Engineer: The target is a sensory transduction regulator from Megamonas hypermegale: MNNKAAKFQEYLTANNITGFNHEEFSDEFHTVMFRSRIMIKGQEIPMAIILDDSIYRMIRIQLVSSVENTTEVVSYLNKLNAKYKSYKFYLTEQNNLILDSCIMGKDEDESEVIIAVLNNIIKQMQDEYSDLMHVVWSK

The starting design is a 76-residue minibinder: SEELFDPSKFFTPEEFEAKKKFSKERWLELEPIVEEIEEAGLYGGVSEEEYEELREQKDWYKYFYLNFLRYEKQQQ

Computed backbone of the complex, before any changes:
């Protein structure tokens, strides 16, 4: 397990945070994905914290799978991206709607910052999720 | 490179089916309630805020159910 991931696991244990599982990847950067679920408007949404040998820490949330209303959704996501400084909303090539937040730093133990950013995302998404889903599921 | 979330890594099959079922049941429970309010006019005698909240909850459970169906489709 890379050093950032080891520190994050220690943080979870020390703070009695349950509900994460992790997977280690055999890639160049020794990526570890910590998977959990977050609560937005009463629904559990998939979320991962992705830690590797780089200076980057990624929080990734999949809001919707396989969006069909792509043109309208992309136009709306552009408005959200202009509004928020630290988040990136986009459709993947498979049209999955993703929210990413990337935290850059040289300290191997930024677990409190990661959790603080995640909590802020959860809070802000309570306000944004409604309008976003009306666009996603509109015709 | 993009990463595709695999729903089976986030939910057990039992959890997935239970949440999908709950979302569908809540949507279908609320739908006739909201419809009756809308048919009565003037928010059916409830406040505008109460009506909007009920309609939004109905839509949320509908969207949650539909999103679970999309997650299932990713498995195919």
């Amino acid at each position: 397990m890379n050093n950032k991931a080891a520190k994050f696991q220690e943080y979870l244990t020390a703070n009695n945070i349950t509900g994460f599982n992790h997977e280690e990847f055999s890639d160049e950067f020794h990526t570890v994905m910590f998977r959990s679920r977050i609560m937005i408007k009463g629904q559990e949404i998939p979320m991962a914290i992705i830690l590797d040998d780089s200076i980057y820490r990624m929080i990734r949330i999949q809001l919707v799978s396989s969006v069909e209303n792509t043109t309208e959704v992309v136009s709306y996501l552009n408005k959200l991206n202009a509004k928020y400084k630290s988040y990136k909303f986009y459709l993947t090539e498979q049209n999955n709607l993703i929210l990413d937040s990337c935290i850059m730093g040289k300290d191997e133990d930024e677990s409190e910052v990661i959790i603080a950013v995640l909590n802020n995302i959860i809070k802000q998404m309570q306000d944004e999720y409604s309008d976003l889903m009306h666009v996603v599921w509109s015709k | 490179s993009e990463e595709l979330f695999d729903p089976s890594k986030f939910f057990t099959p039992e959890e997935f089916e239970a949440k999908k079922k709950f979302s569908k049941e809540r949507w279908l429970e609320l739908e006739p309630i909201v419809e009756e309010i809308e048919e009565a006019g003037l928010y059916g005698g409830v406040s505008e805020e109460e009506y909007e909240e009920l309609r939004e909850q109905k839509d949320w459970y509908k969207y949650f159910y539909l999103n679970f169906l999309r997650y299932e489709k990713q498995q195919q």

Where does it sit?

Analyst: Every structure and outcome here is a computational prediction, and none comes from an assay. The binder's opening loop lies across the target's strands, around R35, P46 and Q62. Its first helix pairs charges with target R37 and E44, while its second runs past target S65 and along the helix bearing S130, H134 and W137. This is our first working design, and a variant replaces it only by ranking higher.

Engineer: Take F5Y with K9E. Binder F5 nestles against target P46 to A48 and R60 to Q62, while binder K9 forms a salt bridge with target E23, near R35. For binding, is this variant an upgrade or a downgrade?

Analyst: A predicted downgrade. It cannot be placed reliably, so its contacts are unknown. Burying a hydroxyl or facing E23 with an acid could be costly, but the two effects cannot be separated.

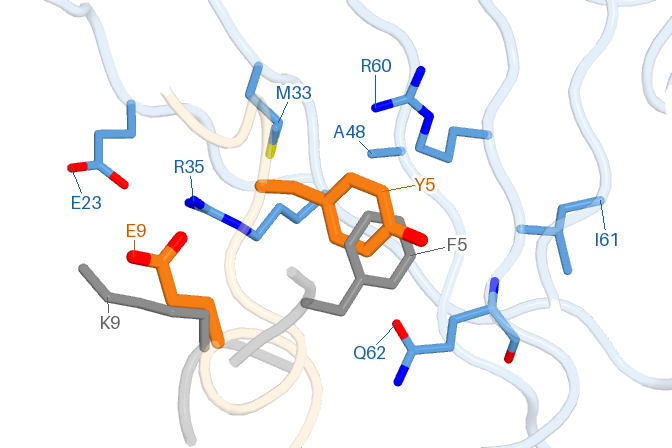
F5Y and K9E overlaid on the earlier pose, with old side chains gray, new ones orange, and target residues, including E23, R35 and Q62, blue. These views use one predicted model apiece and draw its polar contacts as dashes; the text follows the consensus of the predictions, so the two can differ.

Engineer: Binder loop residue E2 hydrogen-bonds to the backbone of target E93, close to its negative charge. Does E2P reduce affinity?

Analyst: No, predicted affinity seems steady. Proline only grazes target Q94. Losing the repulsion may offset losing the bond.

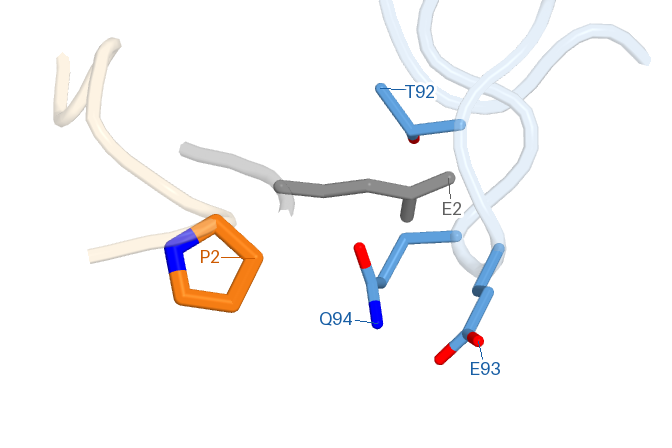
E2P beside target T92, E93 and Q94.

Engineer: In the same loop, L4 just brushes target Q62. Tell me what L4F does to affinity.

Analyst: Leaves it about unchanged in the prediction. The variant's placement is uncertain, so contacts offer no explanation.

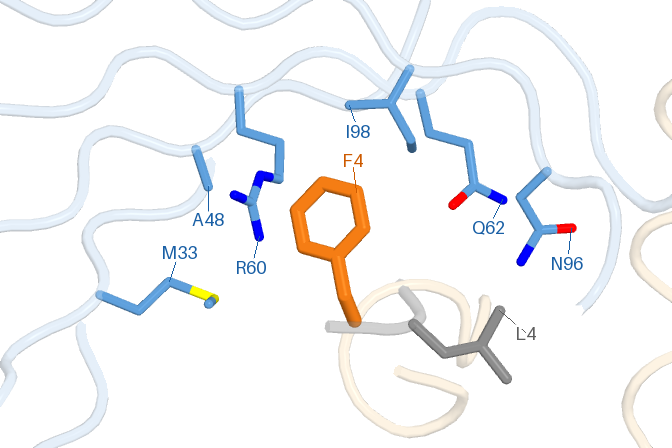
L4F overlaid on the earlier pose, near target M33, R60 and Q62.

Engineer: Y71, in the binder's second helix, touches target P46, Q62 and S65 and hydrogen-bonds to Q62's backbone. Is Y71M an upgrade?

Analyst: Yes, a predicted upgrade, and it becomes the working design. Methionine hardly reaches P46 and S65, but binder L4 gains a backbone hydrogen bond to target R35, and binder Q74 bonds to target N96. Removing the rigid ring may let the binder settle better elsewhere.

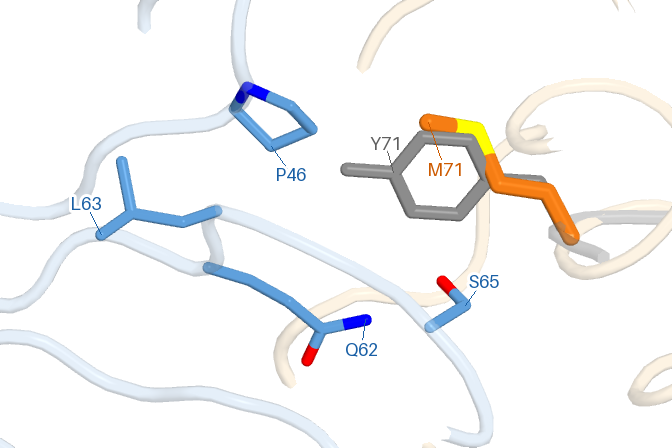
Y71M beside target P46, Q62 and S65.

Engineer: E15, in the binder's first helix, forms a salt bridge with target R37 and lies near E44. Indicate whether E15K raises, lowers, or preserves binding.

Analyst: Lowers predicted binding sharply, leaving no dependable pose. Reversing the charge probably turns attraction to R37 into repulsion.

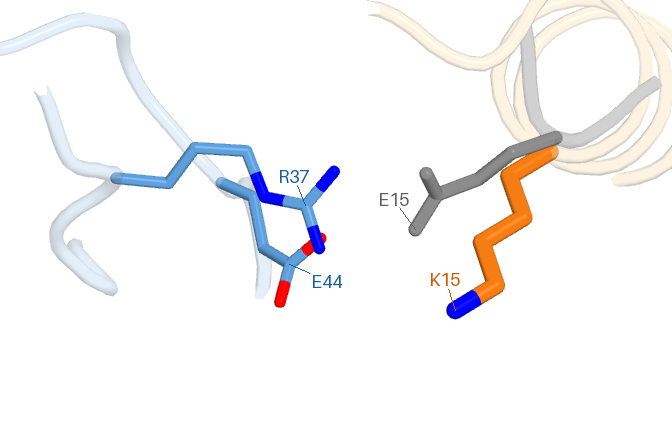
E15K overlaid on the earlier pose, near target R37 and E44.

Engineer: Binder loop residue F11 rests on target R37, and second-helix F64 on target G42 and Q43. Good or bad for binding: F11Y with F64Q?

Analyst: Neither, as modelled. Tyrosine keeps R37 and glutamine keeps Q43, while binder L4 and K9 pick up target R60 and N21, respectively. Position 64 may not need a ring.

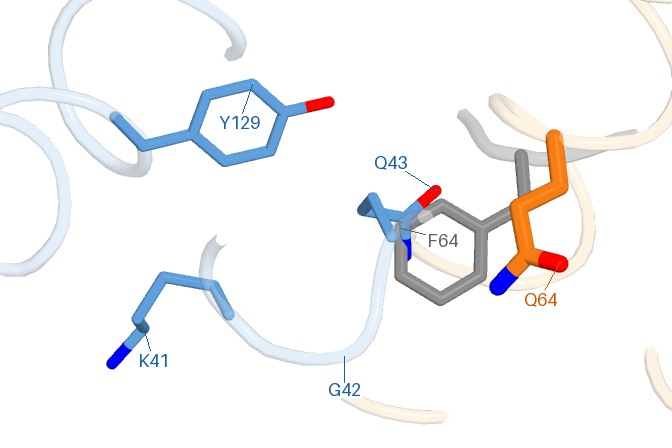
F64Q beside target G42, Q43 and Y129.

Engineer: Now F11E with R70Y. Binder F11 leans on target R37. Second-helix R70 touches target S65 and W137, bonds to S66's backbone and pairs with E68. Is this variant an upgrade or a downgrade?

Analyst: A computed downgrade, with the binder sitting differently. E11 makes a backbone hydrogen bond to target E44 but brings two acids together, and Y70 meets target P46 and bonds to Q62. Either the repulsion or the lost salt bridge might contribute.

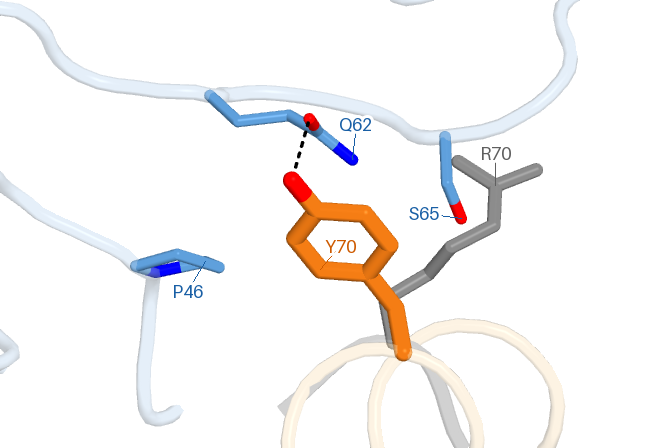
R70Y near target P46, Q62 and S65, with the old binder overlaid on the new pose.

Engineer: Binder L4 now touches target M33, and its backbone bonds to R35. Does L4V reduce affinity?

Analyst: No, modelled affinity seems steady. Binder E2 loses touch with target Q94, but valine still reaches M33, so a shorter side chain appears sufficient.

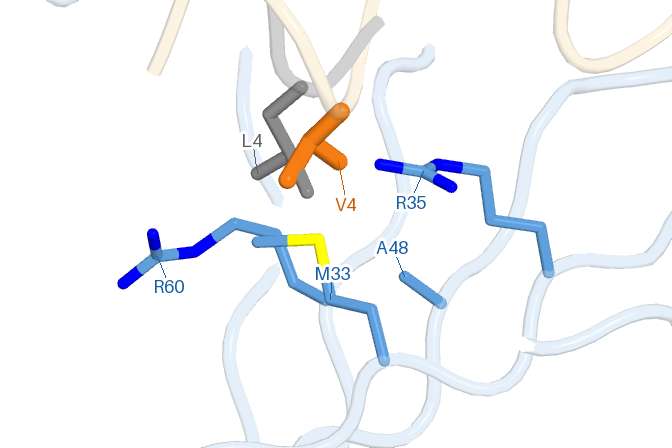
L4V beside target M33 and R35.

Engineer: Binder R70 still pairs with target E68, amid S65, S66 and W137. Tell me what R70D does to affinity.

Analyst: Lowers it greatly in the prediction, and no trustworthy placement emerges. The likely cause is a negative charge facing E68 where a salt bridge used to be.

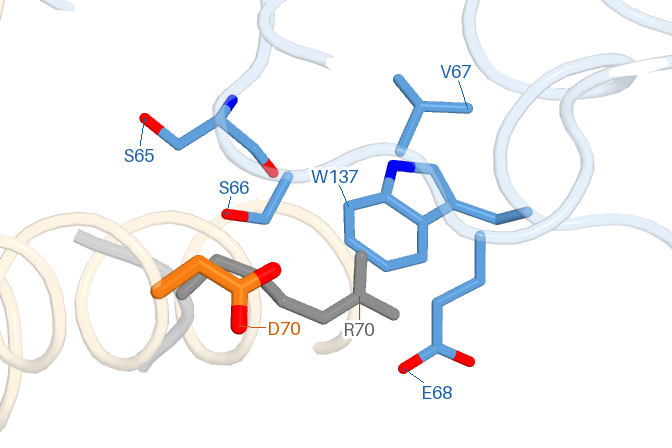
R70D beside target S65, E68 and W137.

Engineer: Binder loop residue F10 covers target R35, S36, R37 and P46, with a backbone hydrogen bond to R37. Is F10Y an upgrade?

Analyst: No, more of a predicted sidegrade. Tyrosine retains R35, P46 and that bond, though binder L4 loses its bond to R35 and binder F5 leaves target M47. The shared ring probably does the main work.

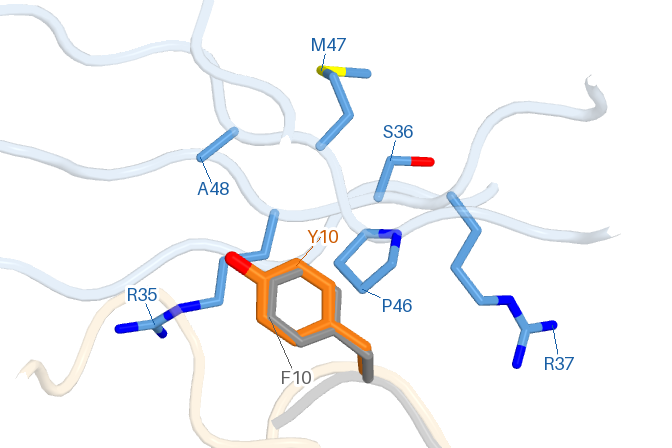
F10Y beside target R35, R37 and P46.

Engineer: Binder F64 lies against target G42 and Q43. Indicate whether F64S raises, lowers, or preserves binding.

Analyst: Preserves it, as computed, so the working design still carries only Y71M. Serine keeps touching Q43 while contacts shift elsewhere, again suggesting that bulk is dispensable here.

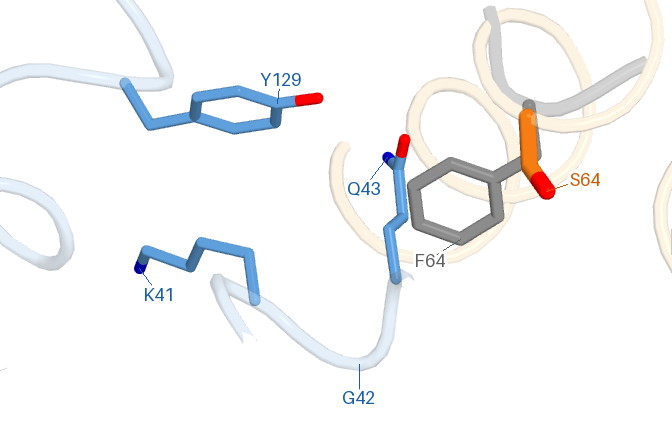
F64S beside target G42 and Q43.

Engineer: Binder F5 sits among target P46, M47, R60, I61 and Q62. Good or bad for binding: F5M?

Analyst: Good, by prediction, and the change joins the working design. Methionine touches the same residues. Binder L4 gains target F25, and binder F11 gains target E44 and P46, although F10's packing against target R37 and Q74's bond to target N96 disappear. A flexible hydrophobic side chain may help the loop settle in this setting.

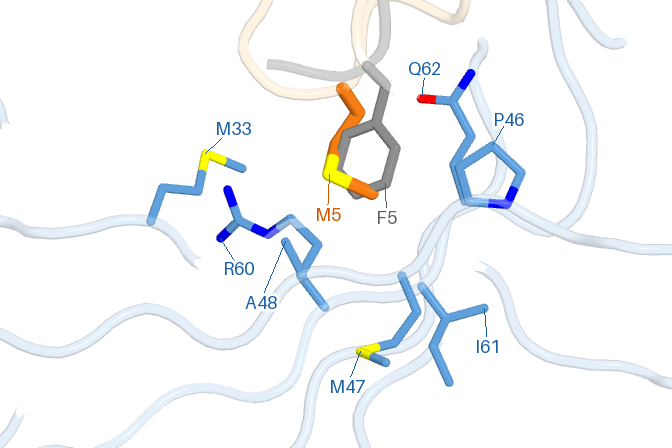
F5M among target P46, M47, R60 and Q62.

Engineer: In this working design, binder E15 still pairs with target R37. Is the E15K variant an upgrade or a downgrade here?

Analyst: A predicted downgrade. Lysine puts its positive charge beside R37, supporting the repulsion explanation. Farther away, binder N67 trades target L63, V64 and S65 for hydrogen bonds to Y129 and W137.

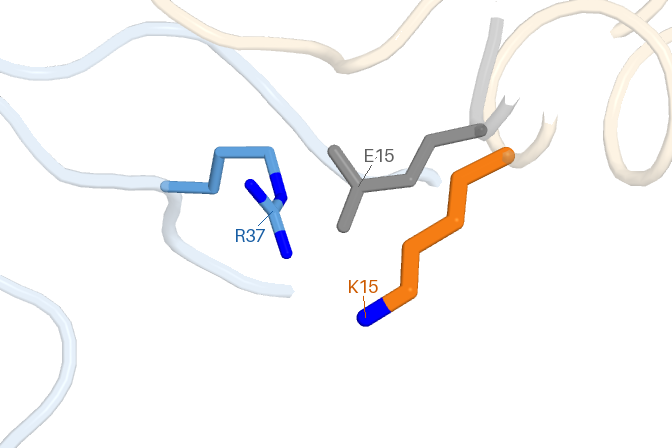
E15K beside target R37.

Engineer: W60, in the binder's second helix, presses against target K41, Y129, S130 and M133. Does W60L reduce affinity?

Analyst: No, predicted affinity seems to increase, and the change is kept. Leucine holds all but M133. Some packing elsewhere is lost, but binder E56 gains a salt bridge to K41 and a hydrogen bond to S130, and binder E2 bonds to target T92. The smaller side chain may let neighbouring polar groups meet.

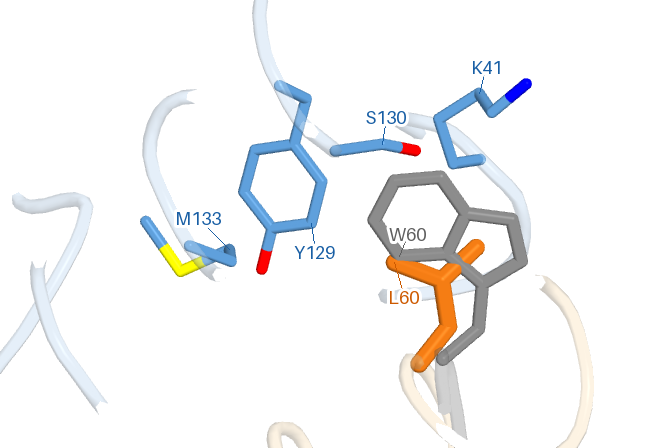
W60L among target K41, Y129, S130 and M133.

Engineer: Binder L4 now contacts target F25 and M33, with its backbone bonded to R35. Tell me what L4D does to affinity.

Analyst: Leaves expected affinity about unchanged. Aspartate keeps those contacts despite the like charge of nearby target E23. Side-chain identity seems to matter little here.

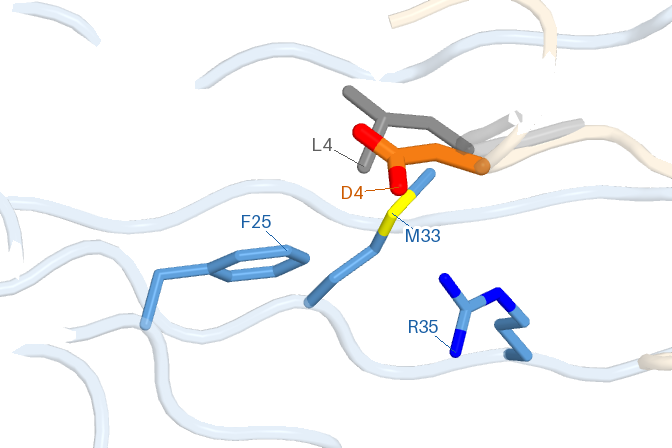
L4D beside target F25, M33 and R35.

Engineer: L66, in the binder's second helix, rests on target W137. Is L66F an upgrade?

Analyst: No, a modelled sidegrade. Phenylalanine also meets W137, and apparently either hydrophobic group covers it adequately.

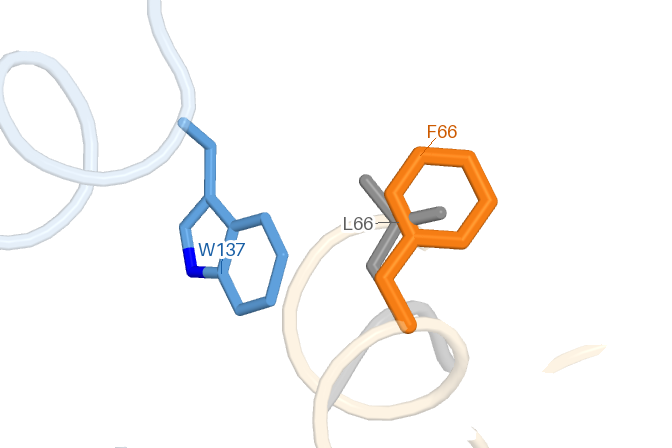
L66F beside target W137.

Engineer: Binder F64 now touches target Q43 and Y129, while binder R70 contacts target S65, S66 and W137 and pairs with E68. Indicate whether F64S with R70N raises, lowers, or preserves binding.

Analyst: Raises predicted binding, and both changes enter the working design. S64 hydrogen-bonds to Q43. N70 gives up the salt bridge, lying against S65 and S66 and bonding to S65's backbone. Binder L60 also reaches target M133, while the binder's loop loses some contacts. Short polar groups may fit more snugly. F64S alone is neutral in an earlier design, but R70N is never isolated, so the credit stays with the pair.

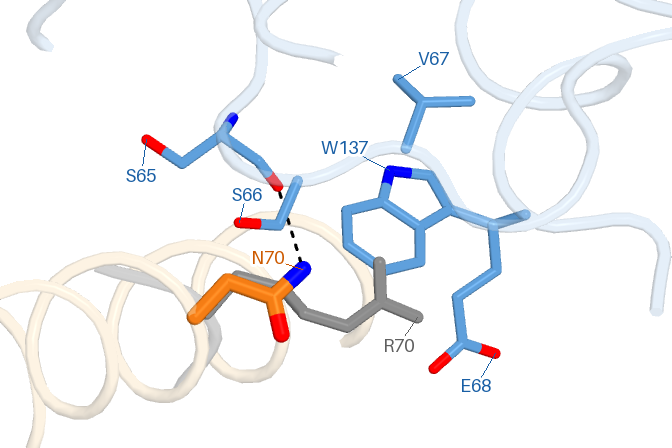
R70N beside target S65, S66 and E68.

Engineer: Binder M5 contacts target P46, M47, R60, I61 and Q62. Good or bad for binding: going back with M5F?

Analyst: Neither good nor bad, as predicted, so methionine stays. Phenylalanine trades I61 for target A48, and binder F10 gains target S36. Methionine's earlier advantage may depend on the surrounding design, though the contacts do not show why.

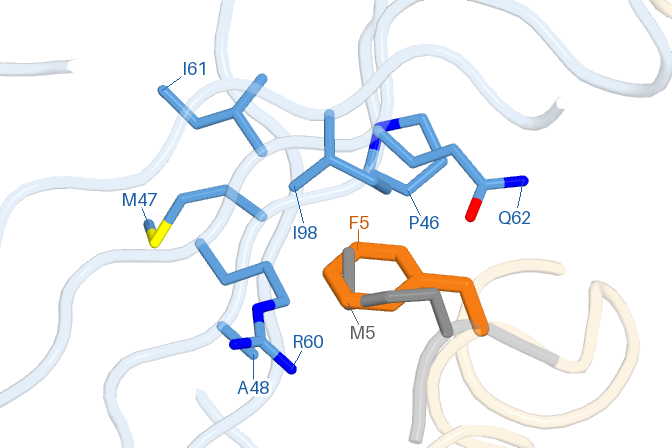
M5F among target P46, A48, I61 and Q62.

Engineer: Combine M5F, at that same patch, with Y61F in the binder's second helix, where tyrosine only skims target Q43. Is this variant an upgrade or a downgrade?

Analyst: Neither; a sideways move in predicted binding. F5 drops target I61 and adds M33 and A48, while binder F10 loses target M47. F61 remains at the fringe of Q43, so the hydroxyl probably contributes little.

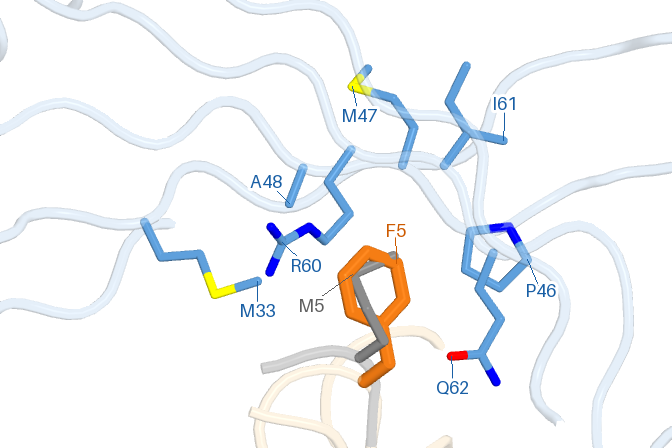
M5F among target M33, P46, A48 and Q62.

Engineer: Which design ranks highest overall?

Analyst: The one carrying F5M, W60L, F64S, R70N and Y71M. It is predicted to bind far better than the start, with a confidently modelled interface: SEELMDPSKFFTPEEFEAKKKFSKERWLELEPIVEEIEEAGLYGGVSEEEYEELREQKDLYKYSYLNFLNMEKQQQ

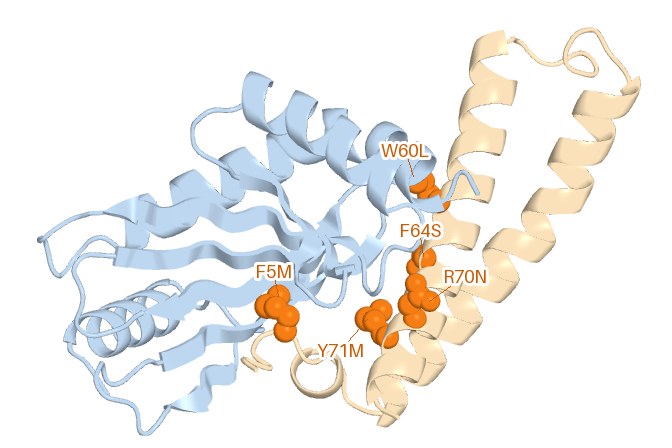
The final complex, with the target pale blue, the binder pale orange, and side chains that differ from the start as orange spheres.

Engineer: What does this target want from a binder?

Analyst: In the binder's loop, the predictions favor methionine or phenylalanine at 5 against target P46, M47 and R60 to Q62. Aromatic rings at 10 and 11 cover target R35 and R37, while position 4 is permissive. In the first helix, they favor an acid at 15 facing target R37.

Along the second helix, they favor leucine over tryptophan at 60, methionine over tyrosine at 71, and the small polar pair of serine 64 and asparagine 70 near target Q43 and S65. Leucine or phenylalanine at 66 suits target W137. Binder Y63 and N67 also line the interface, and binder K19 and E56 form salt bridges, though no variant tests those positions.

The clearest things to avoid are like charges, namely lysine at 15 beside target R37 and aspartate at 70 near target E68. The predictions also disfavor F5Y with K9E and F11E with R70Y, without showing which change in each pair is responsible.